# Nanobody substitutions against a universal stress protein

Target, a universal stress protein from Pseudomonadota: MFNHLLLSTDGSELADKALPYTIELAKKFGSKITVCSVIDLYPYIGAIEVMPVGMDQWQDEVRKQANVALQHMSERINAAGLSCDTVVEEDAQAWRGLLAAAEKQGCDAIVIASHGRSGMTSAMLGSQTSRVLSHSKLPVLVVR

Starting nanobody, numbered sequentially along its chain: EVQLVESGGGLVQAGGSLRLSCVASGITIEDHMMAWYRQPPGNERDWVATIKHGITVYADSVKGRFTVSRDNAKNTLYLQMNSLEPEDTATYYCWDYNSKIWGQGTLVTVSS

Folding the sequences together gives this model.
């Protein structure tokens, strides 16, 4: 139970709310941590007949920002005396990518913040968080 | 009806600033890949910038001077243009790659 935690991040300050809880769980249970960022490299599939100008540059920037966010989170986990792995998962839907990453990495629990980059009020769950809860076979800790 | 409407164009002195708006109606553009293009007088339409999920890339000619942003609550895309040069004179268009709709354009004239 809580042997391998998946922490989701989109690089936002709101997503950082989940980090203290992840660290505390990992310290108490001796858990391994994997930090995951889900990116969408092909948001135009099915909708665009002509390749957007600057698409290669855009994809490179998406990857760069994901890796920067993962590095920052990893450094904070390391400063707490813990180690972690980082993964970048590609999917058109953040919730689907997160569940796929948890399965691939052998995680047994998921930790997410409710109001990532899409920025909803504190009283509401984000649509991606709701879909993680609806589709997860794993325990999910939602930090609000 | 899906519609994109640009505004904010006008006459400005070189070195000045303008902010263009592109208001979308009939769709929600939050998840869309959007772009700004411009058409200088007597020339073809040139790419300016593309934005998706807060990631923006720019043509070299405008990098550092122009900034794209999006206000999802207002369903609006912005182009902040600073340090304007006479070569920036053009009709500016917003483009939605997902819906394949152009706006009608807004004219920016930069005088020396």
């Amino acid at each position: 139970m809580f042997n391998h935690l998946l922490l989701s991040t989109d690089g936002s300050e709101l997503a950082d709310k989940a980090l203290p809880y992840t660290i505390e769980l990992a310290k108490k249970f001796g858990s391994k941590i994997t930090v995951c960022s889900v990116i969408d490299l092909y948001p135009y599939i099915g909708a665009i007949e002509v390749m957007p100008v600057g698409m290669d540059q855009w994809q490179d920037e998406v990857r760069k920002q994901a890796n920067v966010a993962l590095q920052h989170m990893s450094e904070r986990i390391n400063a707490a005396g813990l180690s972690c792995d980082t993964v970048v998962e590609e999917d058109a839907q953040a919730w689907r990518g997160l569940l796929a990453a948890a399965e691939k990495q052998g995680c047994d629990a998921i930790v997410i913040a409710s109001h990532g980059r899409s920025g909803m009020t504190s009283a509401m769950l984000g649509s991606q968080t709701s879909r993680v809860l609806s589709h997860s076979k794993l325990p999910v800790l939602v930090v609000r | 009806e899906v519609q994109l409407v640009e505004s904010g164009g006008g006459l400005v002195q070189a070195g000045g600033s303008l902010r263009l708006s592109c208001v979308a109606s009939g769709i929600t553009i939050e998840d869309h890949m959007m772009a700004w293009y411009r058409q200088p007088p007597g020339n073809e339409r040139d790419w300016v910038a593309t934005i998706k999920h807060g990631i923006t890339v720019y043509a070299d000619s405008v990098k550092g001077r122009f900034t794209v942003s999006r206000d999802n609550a207002k369903n609006t895309l912005y182009l902040q243009m600073n340090s304007l040069e006479p070569e920036d004179t053009a009709t500016y268009y917003c483009w939605d790659y997902n819906s394949k709709i152009w706006g009608q354009g807004t004219l920016v004239t930069v005088s020396s």

All structures and effects described here come from computation, and none has been measured in the laboratory.

## N98→Y

With N98→Y in the binder's CDR3, predicted binding is essentially unchanged. The starting design has no reliable pose for comparison. The tyrosine hydrogen-bonds to the backbone of target P43 and rests against Y44 and A47, yet these contacts bring no clear advantage, and the start remains the running best.

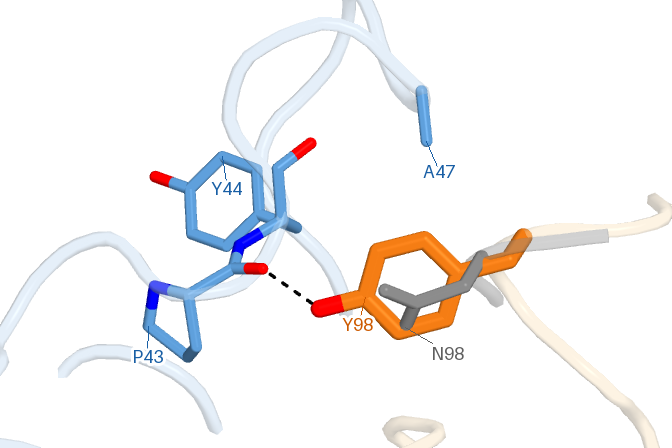
N98→Y beside target P43, Y44 and A47, with the old side chain gray, the new one orange and target residues blue. The close-ups each come from a single predicted structure, whose polar contacts are dashed; the discussion ignores those that don't recur across predictions.

## I55→M

The CDR2 substitution I55→M is predicted to weaken binding and is dropped. It trades a branched side chain for a more flexible one, but neither design is placed reliably enough for contacts to explain the loss.

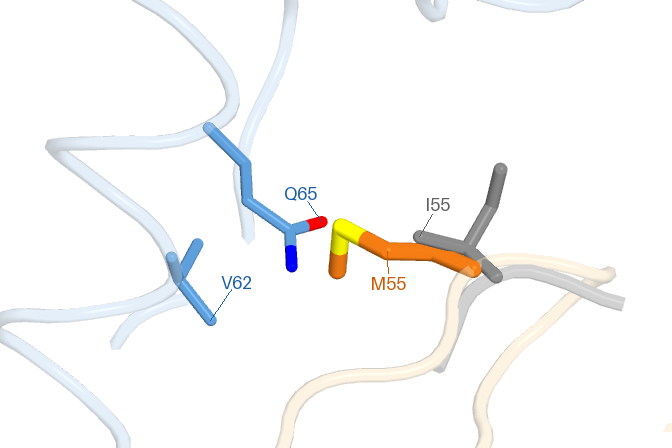
I55→M near target V62 and Q65, with the old binder overlaid on the new pose.

## I55→K/Y97→W

Predicted binding is reduced by I55→K/Y97→W, which puts a charge in CDR2 and a larger ring in CDR3. The binding mode remains uncertain, and either substitution could be responsible. Neither is kept.

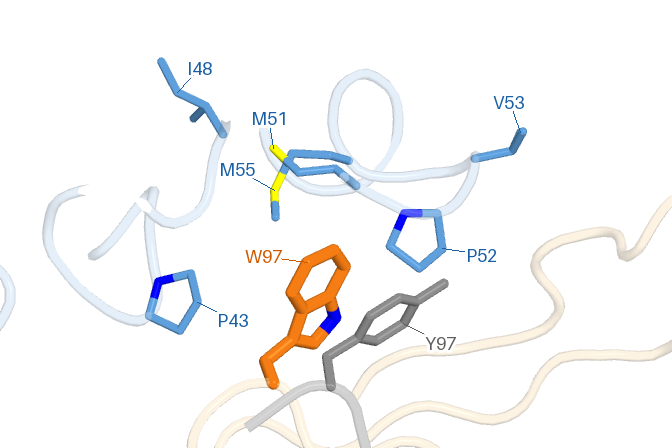
Y97→W among target P43, I48, M51, P52, V53 and M55.

## H53→N

The CDR2 mutant H53→N is predicted to bind far more tightly and becomes the running best. The nanobody now adopts a credible pose, although the asparagine only grazes target W58. So light a contact cannot explain the gain; removing the bulkier histidine may let the loop settle against the target.

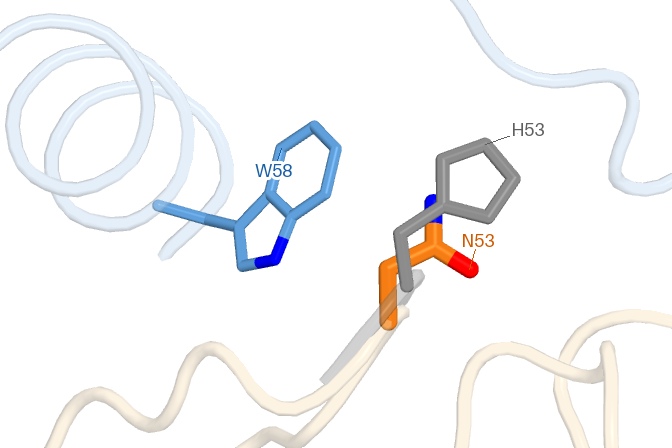
H53→N next to target W58.

## M33→F/K52→I

Added to H53→N, M33→F/K52→I is predicted to boost binding greatly, and the running best now carries all three. In CDR1, methionine touches target I45, P52, M55 and W58, whereas phenylalanine lies against the target loop at P43, Y44 and I48. In CDR2, isoleucine exchanges lysine's contact with target P43 for P52 and M55, while retaining the packing and main-chain hydrogen bond with W58. A nonpolar side chain plausibly suits this hydrophobic patch better than a charged one, though neither substitution can be credited alone.

The pose also shifts. Binder T50 gains a hydrogen bond to the backbone of target V53, the binder's I55 backbone bonds to target W58, and binder V57 meets target G54. In exchange, CDR3 gives up hydrogen bonds to the target backbone at Y44 and A47, along with its contact with target I45.

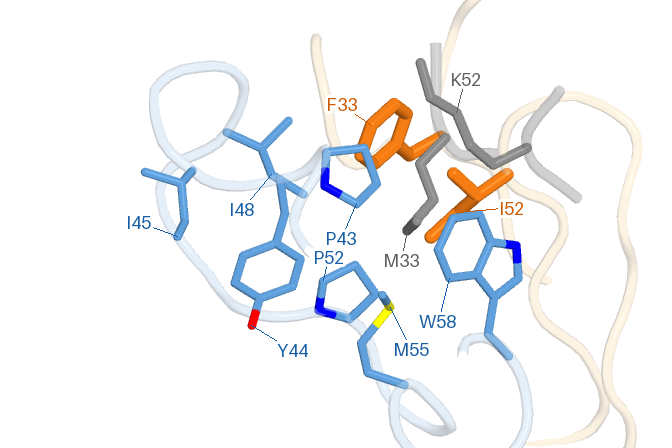
M33→F/K52→I with target P43, Y44, I45, I48, P52, M55 and W58.

## I55→Y

I55→Y is predicted to destabilize the complex severely. Isoleucine lies along the target helix at W58, E61, V62 and Q65. Tyrosine reaches Q57 there but leaves V62 and Q65, and its backbone no longer bonds to W58. The ring is probably too bulky to sit as isoleucine does, and I55 stays.

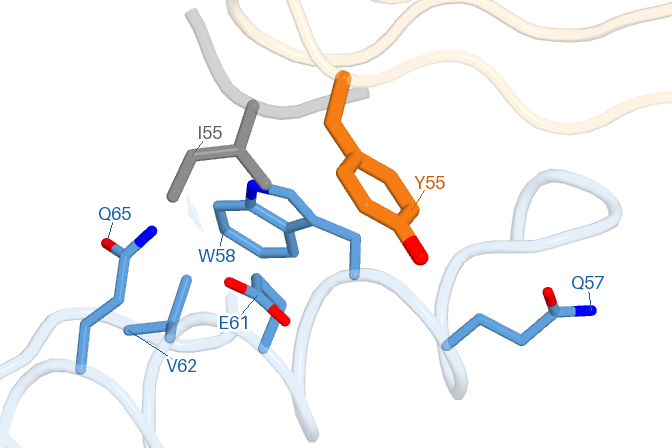
I55→Y against target Q57, W58, E61, V62 and Q65.

## I52→L/N53→S

The double mutant I52→L/N53→S is predicted to bind more weakly and is set aside. Leucine keeps hold of target W58 but trades P52 and M55 for P43, while serine, like asparagine, merely brushes W58. Binder F33 picks up target P52, but binder I55 loses its backbone hydrogen bond, suggesting a less well seated CDR2.

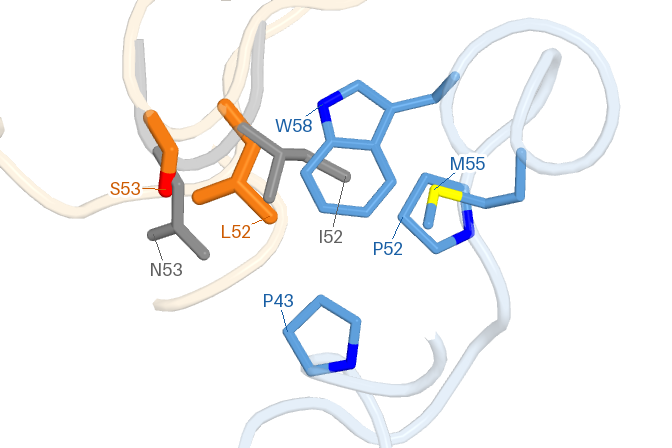
I52→L/N53→S with target P43, P52, M55 and W58.

## V57→T/K100→H

V57→T/K100→H is predicted to diminish binding sharply and is discarded. The more polar threonine loses valine's contact with target G54, and histidine in CDR3 touches target E49 without lysine's salt bridge. The hydrogen bonds from binder T50 and I55 also disappear, as does the contact between framework W47 and target G54. Both substitutions may contribute.

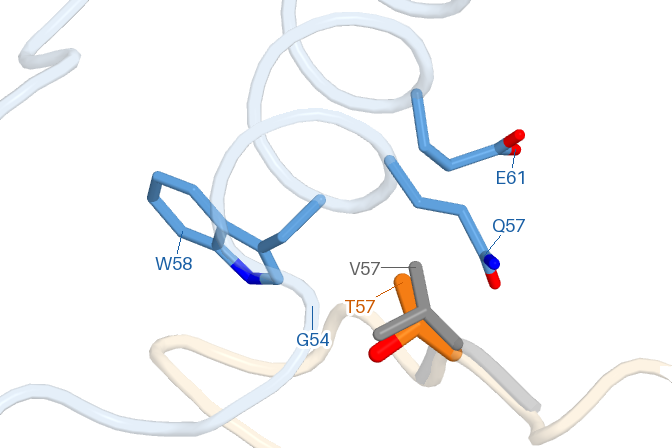
V57→T near target G54, Q57, W58 and E61.

## I55→F

Predicted binding is greatly reduced by I55→F, so the running best stands. Like tyrosine, phenylalanine abandons target V62 and Q65 for Q57. Neither binder position 52 nor 55 retains its backbone bond to target W58, and new CDR1 contacts fail to compensate. This points to the ring, rather than tyrosine's hydroxyl, as the difficulty.

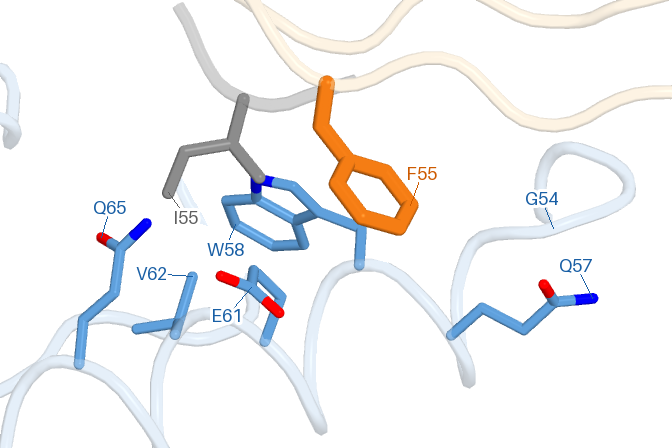
I55→F with target G54, Q57, W58, E61, V62 and Q65.

## N53→D

N53→D leaves predicted binding about the same, and asparagine is retained. It skims target P43 and W58, whereas aspartate skims W58 and R117 without forming a salt bridge. The position seems too peripheral for the new charge to matter.

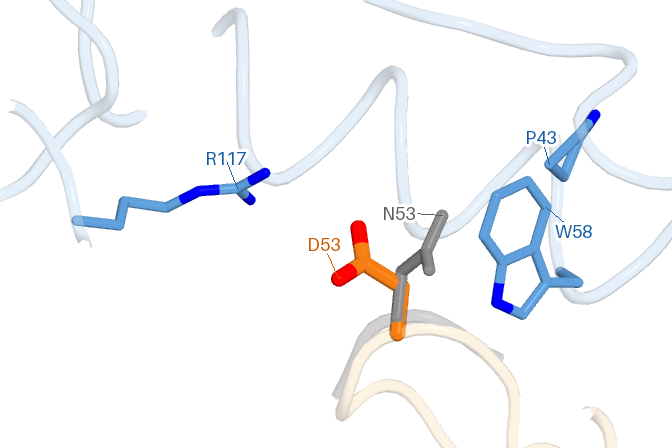
N53→D near target P43, W58 and R117.

## V57→L

The mutant V57→L is predicted to bind much more weakly and is not adopted. Leucine touches target G54, Q57 and W58 just as valine does, but binder W47 parts from target G54, and binder T50 and I55 lose their hydrogen bonds. The longer side chain may push its neighbours away from the target.

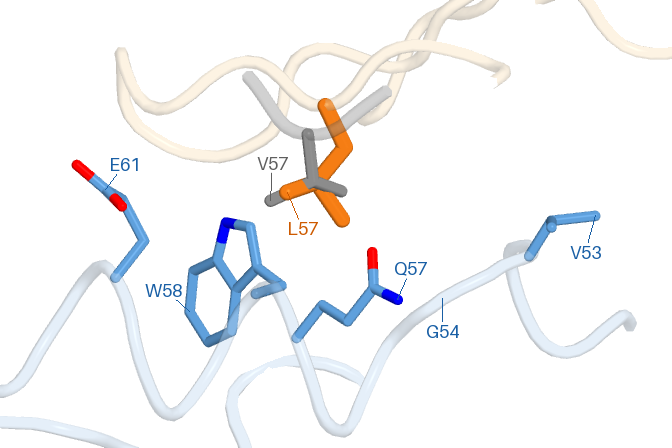
V57→L against target V53, G54, Q57, W58 and E61.

## T50→P/K100→R

T50→P/K100→R is predicted to weaken binding, leaving the running best in place. Arginine preserves the salt bridge to target E49. Proline in CDR2 touches target V53 but cannot donate threonine's hydrogen bond, and binder V57 slips off target G54. Proline is thus the likelier cause, although it is not tested alone.

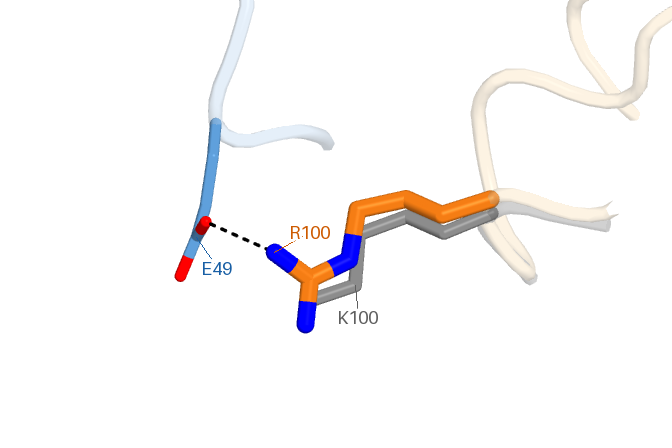
K100→R beside target E49.

## I55→W/Y58→S

Together, I55→W/Y58→S are predicted to destabilize the complex markedly, and neither is carried forward. Tryptophan still reaches target W58, V62 and Q65 but not E61. The backbone bonds from binder positions 52 and 55 are lost, and binder I52 leaves target P52. Serine, like the tyrosine it replaces, scarcely meets target Q57, so bulk at binder position 55 is the more plausible problem.

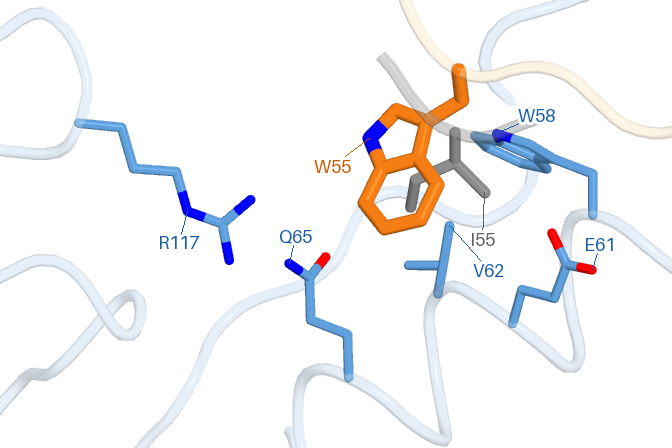
I55→W with target W58, E61, V62, Q65 and R117.

## I55→Q

I55→Q is predicted to diminish binding strongly and is rejected. Whereas isoleucine sits against the target helix, the glutamine mutant has no dependable pose. A flexible polar side chain may be a poor replacement for that hydrophobic packing, but no contacts are available to confirm this.

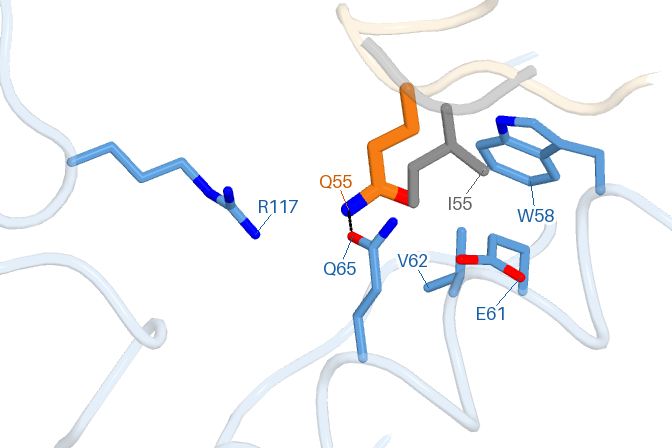
I55→Q near target W58, E61, V62, Q65 and R117.

## I52→L

On its own, I52→L is predicted to weaken binding greatly, so isoleucine remains. Leucine again moves from target P52 and M55 to P43, while binder F33 does the reverse, and the hydrogen bonds from binder T50 and I55 vanish. Since the two side chains are isomers, branching appears decisive. The milder loss with I52→L/N53→S suggests that serine partly offsets the change.

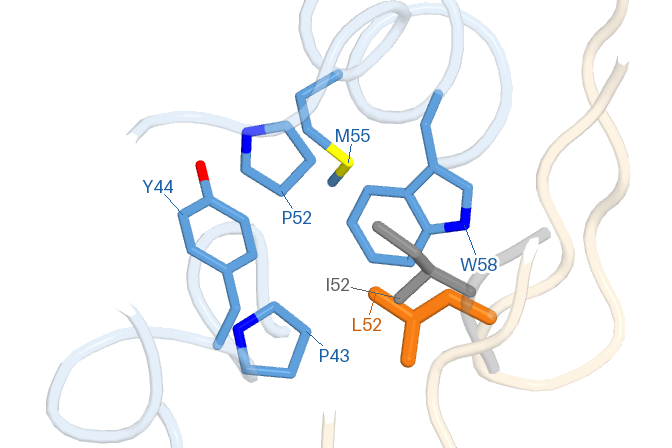
I52→L among target P43, Y44, P52, M55 and W58.

## T50→S/Y58→D

With T50→S/Y58→D in CDR2, predicted binding is reduced, and the pair is dropped. The aspartate's backbone gains a hydrogen bond to target Q57, but serine loses the one to target V53 despite keeping a hydroxyl. Threonine's methyl group may help orient that hydroxyl, though a cost from aspartate cannot be excluded.

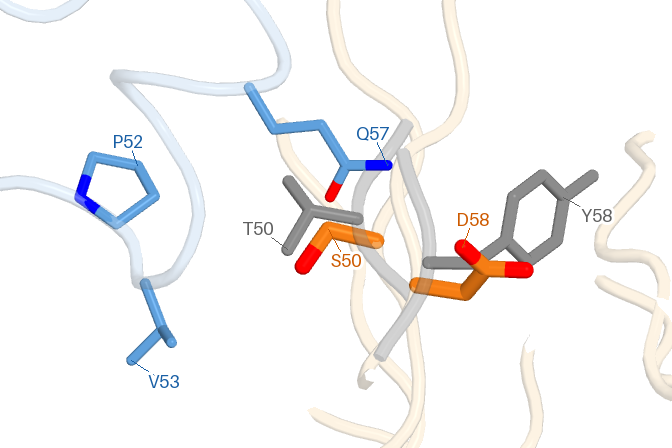
T50→S/Y58→D with target P52, V53 and Q57.

## M33→F/K52→I/H53→N and the target's preferences

The best design overall carries M33→F/K52→I/H53→N. Its interface is modelled with confidence, and it is predicted to bind far more tightly than the start.

Final sequence: EVQLVESGGGLVQAGGSLRLSCVASGITIEDHFMAWYRQPPGNERDWVATIINGITVYADSVKGRFTVSRDNAKNTLYLQMNSLEPEDTATYYCWDYNSKIWGQGTLVTVSS

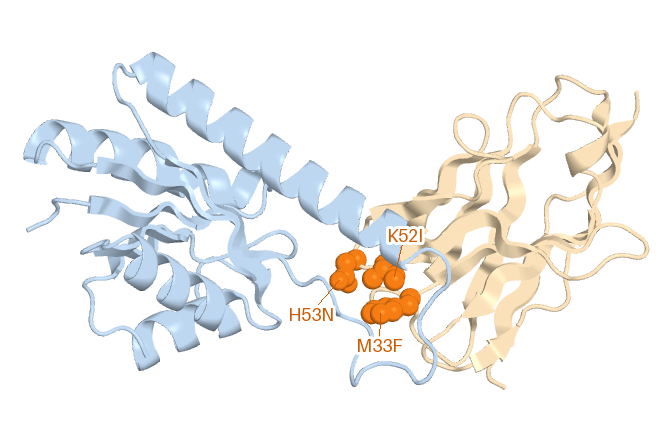
The whole final complex, with the target pale blue, the binder pale orange and the substituted side chains as orange spheres.

The predictions favor a binder that covers the target's loop with aromatic residues and meets the adjoining helix with compact hydrophobic ones. On the loop, binder F33 covers target P43, Y44 and I48, binder W47 meets target V53 and G54, and binder Y97 lies against target I48 and P52. Around target W58, the preferred binder residues are the β-branched I52, I55 and V57, with both isoleucines bonding to it through their backbones.

The favored polar contacts are hydrogen bonds from binder T50 and Y97 to the backbone of target V53, and probably a positive charge at binder position 100 facing target E49. Binder position 53 does well with asparagine or aspartate. The predictions argue against histidine there, against aromatic or long flexible side chains at 55, and against even leucine at 52 or 57, where small changes of shape appear to disrupt neighbouring hydrogen bonds.